Biochemist: How does a binder satisfy the exposed backbone of a β-strand while covering the greasy side chains beside it? That is the problem at this site on a putative U6 snRNA-associated Sm-like protein from Theileria annulata.

The target sequence is: MENSSPSAYISSITRKPVLVKLNNGSDFTGTLASLDERMNLAMENTCEYLDGVLVKSYGDAFIRGNNGIFKLYINF

The starting minibinder is: EPYTVEFEYDPNKDSISIDEIKEMIKKFAKNNGVDAEEVLKLLEKVLEKFGGEGEKKEVSPSDALKILMEAIALYIEEQANQ

This is the structural model for those sequences.
């Protein structure tokens, strides 16, 4: 079942609840579906908060890595 | 008990060193009350699987995040099996 393939290990660690905090004050909660080499994040069930207040609900969302510094908080 | 992993991305930084990943693990361990040495041991195993031996001292930010998450996932899996 398990194998030593790096792809198998990497794929098993996605699909976690995450909080993405952007430098502009926006926070996004959701489920991390994937990321790419540019640190673009594909998220599901995404909600956007500004200053702690819910401002928009998305289904699927794409957060671009070039938006500036951001912090990820990932719950295991 | 849920564990929270912190990772900071800076688009002006093209790579992250293995030492920086180790510092993230130490912070994770301190913040979550776990033994940093156990997670660092698992990091070594993850790095062997990613072929980080030799001259590769730095990785892309996306690879660093994946490596960090895998090491922590392995640690948590081991704790659940005890």
């Amino acid at each position: 079942m398990e194998n030593s393939s790096p792809s198998a290990y990497i794929s098993s660690i996605t699909r976690k609840p995450v909080l993405v905090k952007l430098n502009n004050g926006s926070d996004f909660t959701g489920t991390l579906a994937s990321l790419d080499e540019r640190m673009n994040l594909a998220m599901e069930n995404t909600c956007e908060y500004l200053d702690g207040v819910l401002v928009k609900s998305y289904g699927d969302a794409f957060i671009r890595g070039n938006n500036g510094i951001f912090k990820l908080y990932i719950n295991f | 008990e849920p564990y929270t992993v912190e990772f900071e991305y800076d688009p002006n930084k093209d790579s992250i060193s293995i030492d920086e990943i180790k510092e993230m693990i130490k912070k994770f361990a301190k913040n979550n009350g776990v033994d940093a040495e156990e997670v660092l041991k698992l990091l070594e195993k993850v790095l062997e699987k990613f072929g980080g031996e030799g001259e590769k001292k730095e990785v892309s930010p996306s690879d660093a995040l994946k490596i960090l998450m895998e090491a922590i996932a392995l640690y948590i899996e081991e704790q659940a099996n005890q």

Structural biologist: The binder pairs its first strand with the target's Phe70 to Phe76 stretch, and lays its third helix over target Ile13, Leu35, Met39 and Phe76. All structures and outcomes here come from comparing computed models, not from measurement. Each step is judged against the reference, the best design so far.

Biochemist: Binder Ile76, in the third helix, rests on target Phe76. What does I76L do?

Structural biologist: The modelled interface holds steady, so the reference stays. Leucine also meets Phe76, and either aliphatic shape seems adequate.

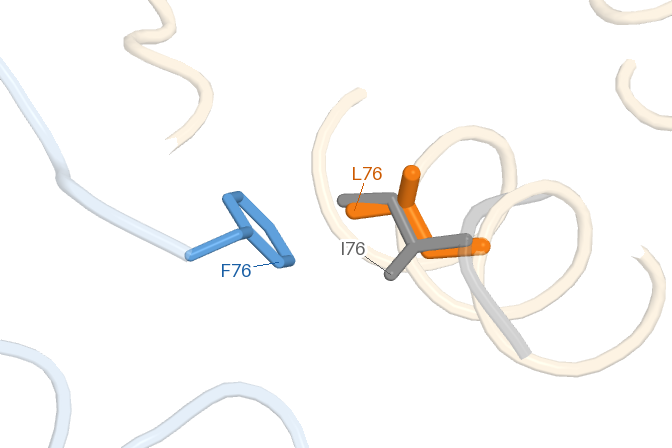
I76L beside target Phe76, with the old side chain gray, the new one orange and target residues blue. Only one of the repeated predictions is pictured each time, with dashes for its possible hydrogen bonds; the description keeps to bonds found in a majority of the models.

Biochemist: And Y9H? That strand tyrosine touches target Met39, Gly65 and Phe70.

Structural biologist: The modelled interface improves, making this the reference. Histidine keeps those contacts and the backbone pairing with Phe70, and adds a hydrogen bond to the Gly65 backbone. Its compact ring probably places a polar nitrogen well without sacrificing packing.

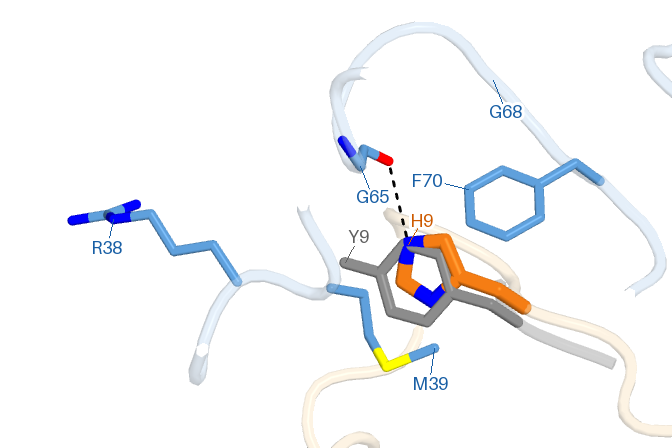
Y9H among target Met39, Gly65 and Phe70.

Biochemist: E8I/H9L replaces that histidine and its neighbour Glu8, which lies against target Ile69 and Lys71. What happens?

Structural biologist: The modelled interface deteriorates sharply. Ile8 retains only Lys71, while Leu9 touches Ile69 and Phe70 but loses Met39 and Gly65. Leucine's side chain cannot hydrogen-bond, a plausible cause, though the edits are not separated.

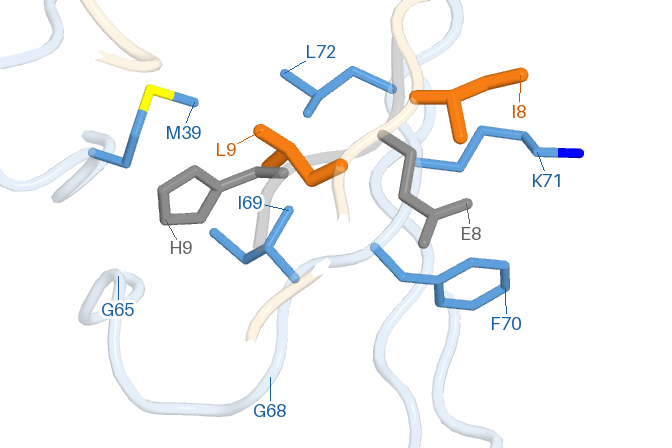
E8I/H9L with target Met39, Gly65, Ile69, Phe70 and Lys71.

Biochemist: What about E6L/A73T? Binder Glu6 sits on target Tyr73, and Ala73, in the third helix, on target Phe76.

Structural biologist: Here the modelled interface deteriorates. Leu6 spans target Lys71 and Tyr73, and Thr73 meets target Ser12 instead of Phe76. Binder His9 loses its Met39 contact and Gly65 hydrogen bond, which may outweigh the added packing.

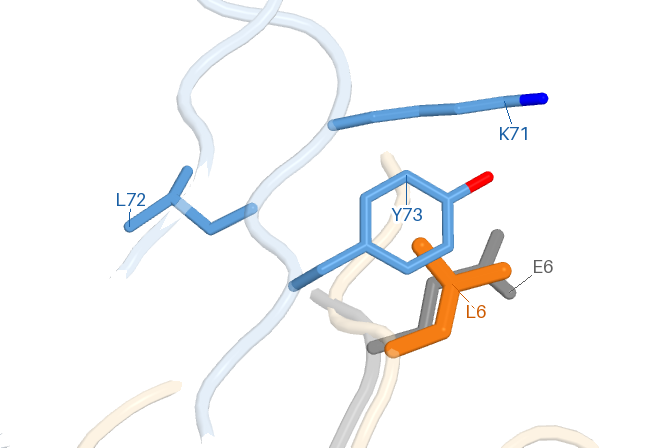
E6L beside target Lys71, Leu72 and Tyr73.

Biochemist: Next is V5L/K66R. Binder Val5 pairs with the target's Ile74 backbone and touches Phe76; helical Lys66 only grazes target Ser12 and Leu35.

Structural biologist: This step improves the modelled interface, and both edits join His9 in the reference. Leu5 keeps the backbone pairing and packs against Ile74 rather than Phe76. Arg66 hydrogen-bonds to the Leu35 backbone. Leucine's extra reach, arginine's hydrogen-bond donors or both could be responsible.

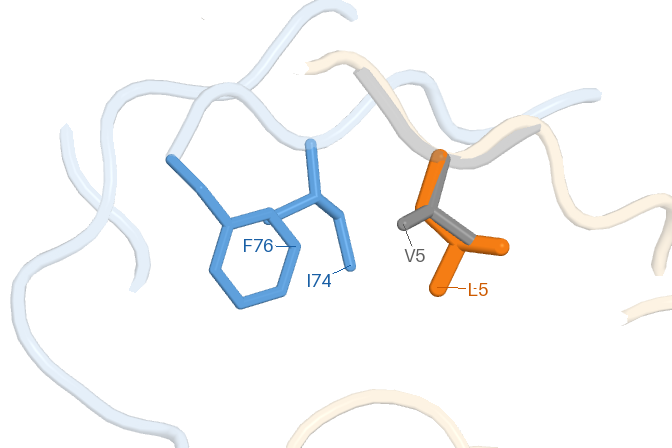
V5L next to target Ile74 and Phe76.

Biochemist: How does V34L/S62A fare? Binder Val34 is in a loop with no lasting target contact, while Ser62, in the third helix, meets target Leu35, Glu37 and Met39.

Structural biologist: The modelled interface is about the same, and neither edit is kept. Leu34 finds no partner and Ala62 retains only Glu37, suggesting that serine's other contacts contribute little.

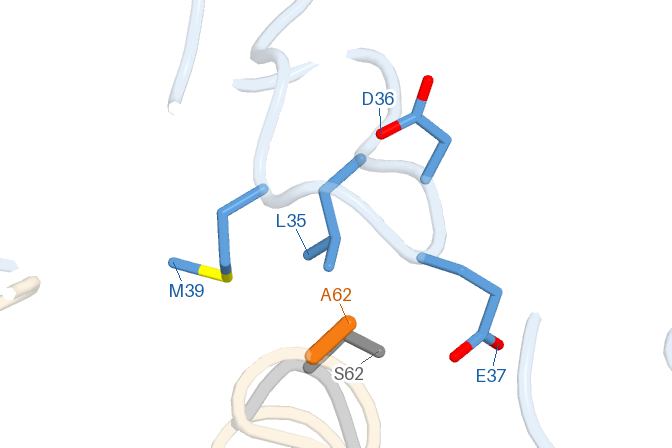
S62A near target Leu35, Glu37 and Met39.

Biochemist: And K49L/I72V? Lys49, in the binder's second helix, leans on target Tyr9, and Ile72, in its third, on Phe76.

Structural biologist: They leave the modelled interface essentially unchanged, so the reference stands. Leu49 lets go of Tyr9, apparently a dispensable contact, and the smaller Val72 still reaches Phe76.

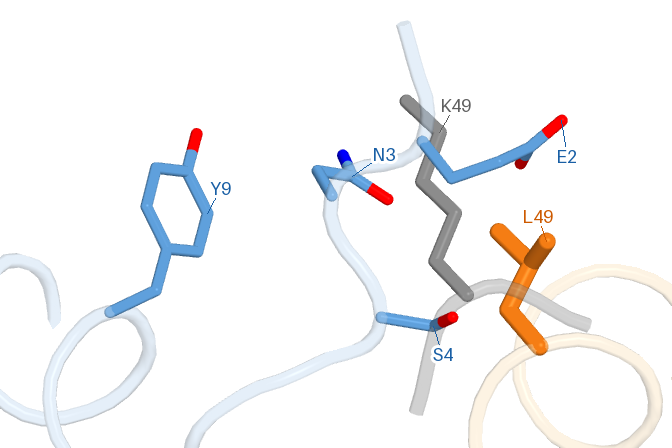
K49L with target Tyr9 and the nearby Glu2, Asn3 and Ser4.

Biochemist: In H9D/A73N, binder His9 starts with its Met39, Gly65 and Phe70 contacts, and Ala73 now only brushes target Ser12 and Phe76. The result?

Structural biologist: The modelled interface deteriorates severely, and the binder shifts on the target. Asn73 touches Phe76, but Asp9 keeps only its backbone pairing with Phe70. A short, charged side chain probably replaces the ring poorly, although the asparagine may contribute.

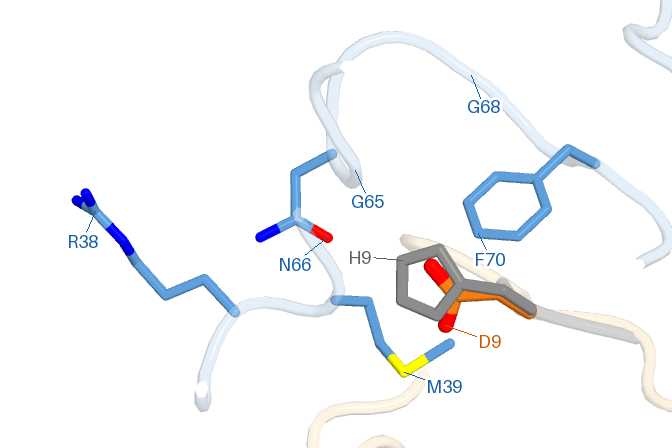
H9D among target Arg38, Met39, Gly65 and Phe70.

Biochemist: What does S62A do alone, replacing the serine that meets target Leu35, Glu37 and Met39?

Structural biologist: The modelled interface stays level, and serine remains. Ala62 touches Glu37 and Met39. Target Glu37 gains a hydrogen bond from binder Ser60 and a salt bridge with Arg66, but also has the binder's negative Asp63 close by, so the effects may cancel.

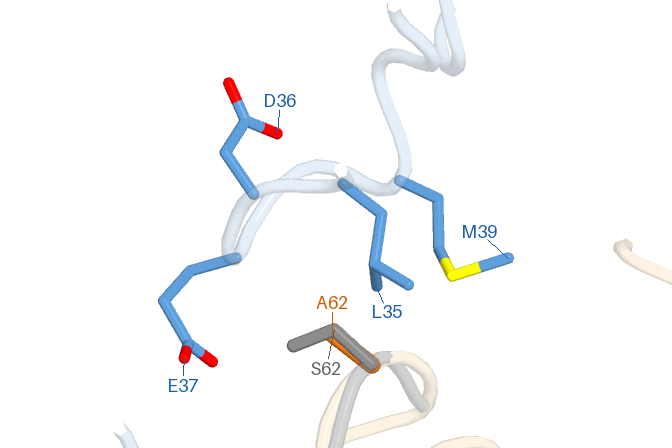
S62A beside target Leu35, Asp36, Glu37 and Met39.

Biochemist: Consider F50Q/M69Q. Phe50, in the second helix, touches target Pro6; Met69, in the third, lies across target Ile13, Ile74 and Phe76.

Structural biologist: With that pair, the modelled interface deteriorates. Gln50 has no stable partner, Gln69 loses Ile74, and binder Arg66 loses its hydrogen bond. Polar amides likely suit these nonpolar surfaces poorly, though either edit could dominate.

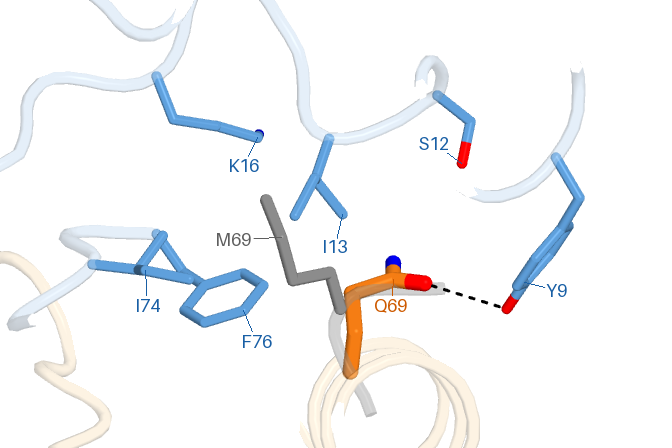
M69Q facing target Ile13, Ile74 and Phe76.

Biochemist: What of A73E, where the alanine hardly reaches target Ser12 and Phe76?

Structural biologist: There is no real change in the modelled interface, and alanine stays. Glu73 forms a salt bridge with target Lys16 and touches Phe76, while binder Ser62 and Leu65 lose target Met39, perhaps offsetting the gain.

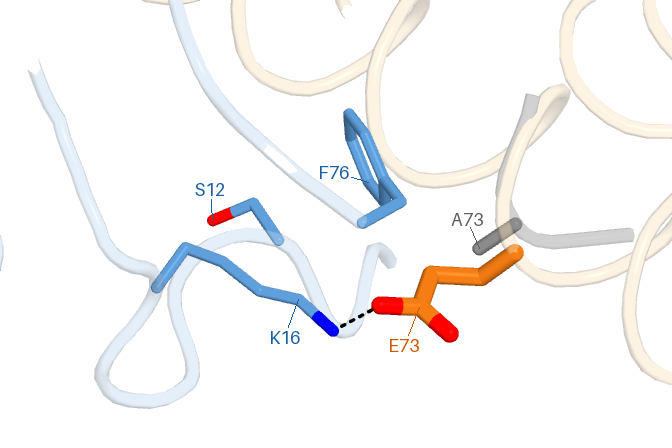
A73E with target Ser12, Lys16 and Phe76.

Biochemist: And L5F/M69L? Binder Leu5 contacts target Ile74, which Met69 also covers along with Ile13 and Phe76.

Structural biologist: The modelled interface deteriorates. Leu69 keeps methionine's partners, but Phe5 retains only the backbone pairing, and binder Leu65 also leaves Ile74. Both replacements are hydrophobic, so shape is the likelier problem, at either position.

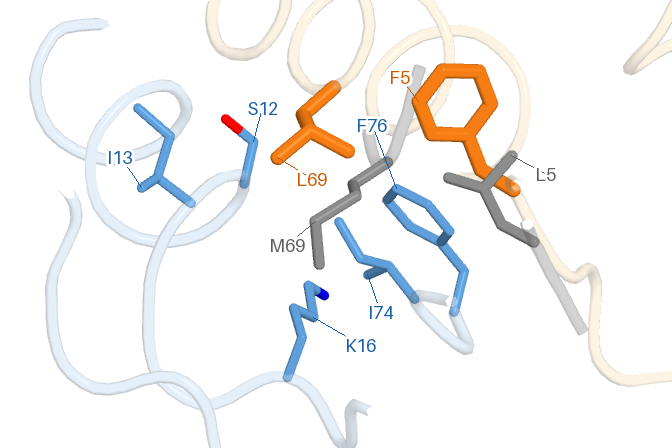
L5F/M69L around target Ile13, Ile74 and Phe76.

Biochemist: N12A changes a binder loop residue with no persistent target contact. Does it matter?

Structural biologist: The modelled interface is much as before, and the edit is dropped. Ala12 makes no steady contact either, which probably explains it.

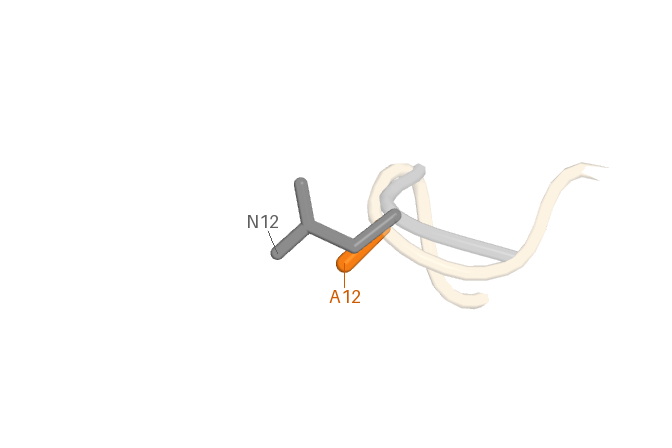
N12A, with no target residue near enough to draw.

Biochemist: Then P61L/R66Q, both in the third helix? Pro61 touches target Met39, and Arg66 bonds to the Leu35 backbone.

Structural biologist: The modelled interface deteriorates greatly. Leu61 still meets Met39, but Gln66 loses the hydrogen bond and merely skims target Ile13. Binder His9 also loses its Met39 contact and Gly65 bond. Glutamine may be too short, or removing proline may disturb how the helix sits.

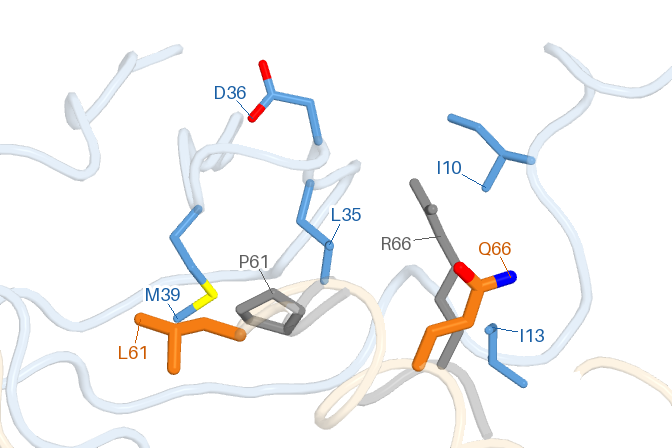
P61L/R66Q with target Ile13, Leu35 and Met39.

Biochemist: How about K49M, at the lysine resting on target Tyr9?

Structural biologist: The modelled interface is comparable, so lysine stays. Methionine preserves the Tyr9 contact, probably by mimicking lysine's flexible hydrocarbon stem.

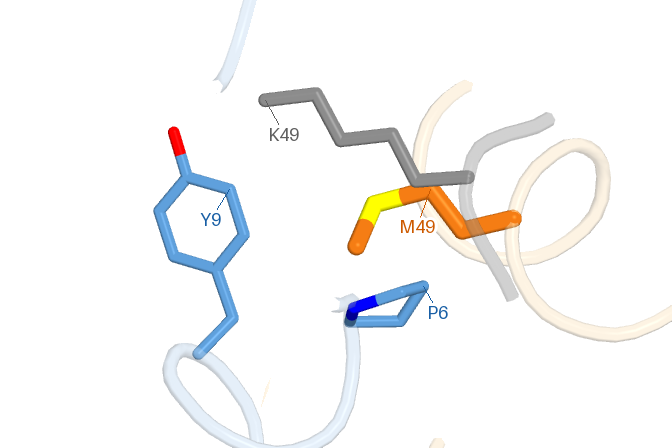
K49M near target Pro6 and Tyr9.

Biochemist: And E8D/A73S? Binder Glu8 lies against target Ile69 and Lys71, with Ala73 just brushing Ser12 and Phe76.

Structural biologist: The modelled interface neither improves nor deteriorates appreciably, and the reference holds. Asp8 exchanges its packing for a salt bridge with Lys71, possibly an even trade. Ser73 only grazes target Lys16 and Phe76.

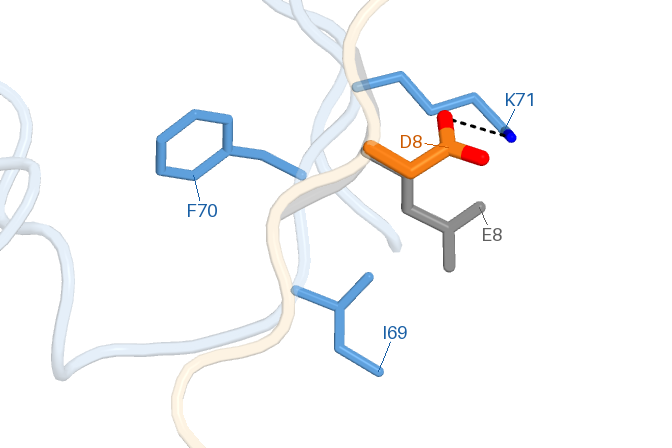
E8D beside target Ile69, Phe70 and Lys71.

Biochemist: Which design comes out best overall?

Structural biologist: The one carrying V5L/Y9H/K66R. Its modelled interface improves on the starting one and is predicted with confidence.

Its sequence is: EPYTLEFEHDPNKDSISIDEIKEMIKKFAKNNGVDAEEVLKLLEKVLEKFGGEGEKKEVSPSDALRILMEAIALYIEEQANQ

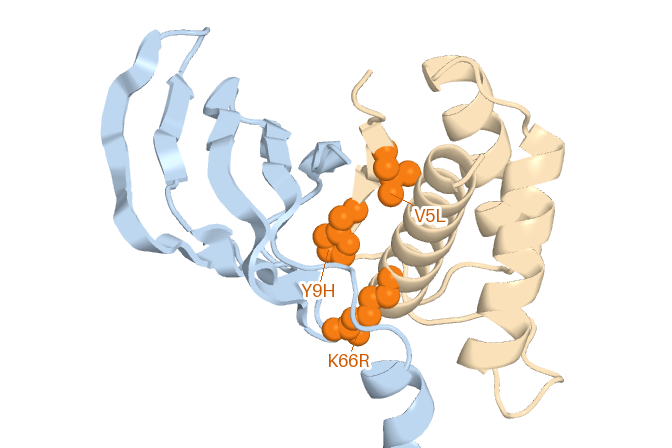
The final complex, with the target pale blue, the binder pale orange and the side chains changed by V5L/Y9H/K66R as orange spheres.

Biochemist: So what does this target want from a binder?

Structural biologist: The predictions favor a strand whose positions 3, 5, 7 and 9 pair with the backbone of target Phe76, Ile74, Leu72 and Phe70. The clearest preference is histidine at binder position 9, packing against Met39 while hydrogen-bonding to Gly65. Leucine at 5 and arginine at 66 are favored as a pair, covering Ile74 and reaching the Leu35 backbone. The binder helix supplies nonpolar cover through Pro61, Leu65 and Met69, with aliphatic residues at 72 and 76 against target Phe76.

Binder positions 12, 49, 62 and 73 tolerate some change, but new salt bridges bring no clear predicted gain. The models disfavor designs that put leucine or aspartate at 9, replace Met69 alongside Phe50 or Leu5, or remove Pro61 and Arg66 together, though all these warnings rest on paired edits. They also argue against edits elsewhere that cost His9 its hold on target Met39 and Gly65.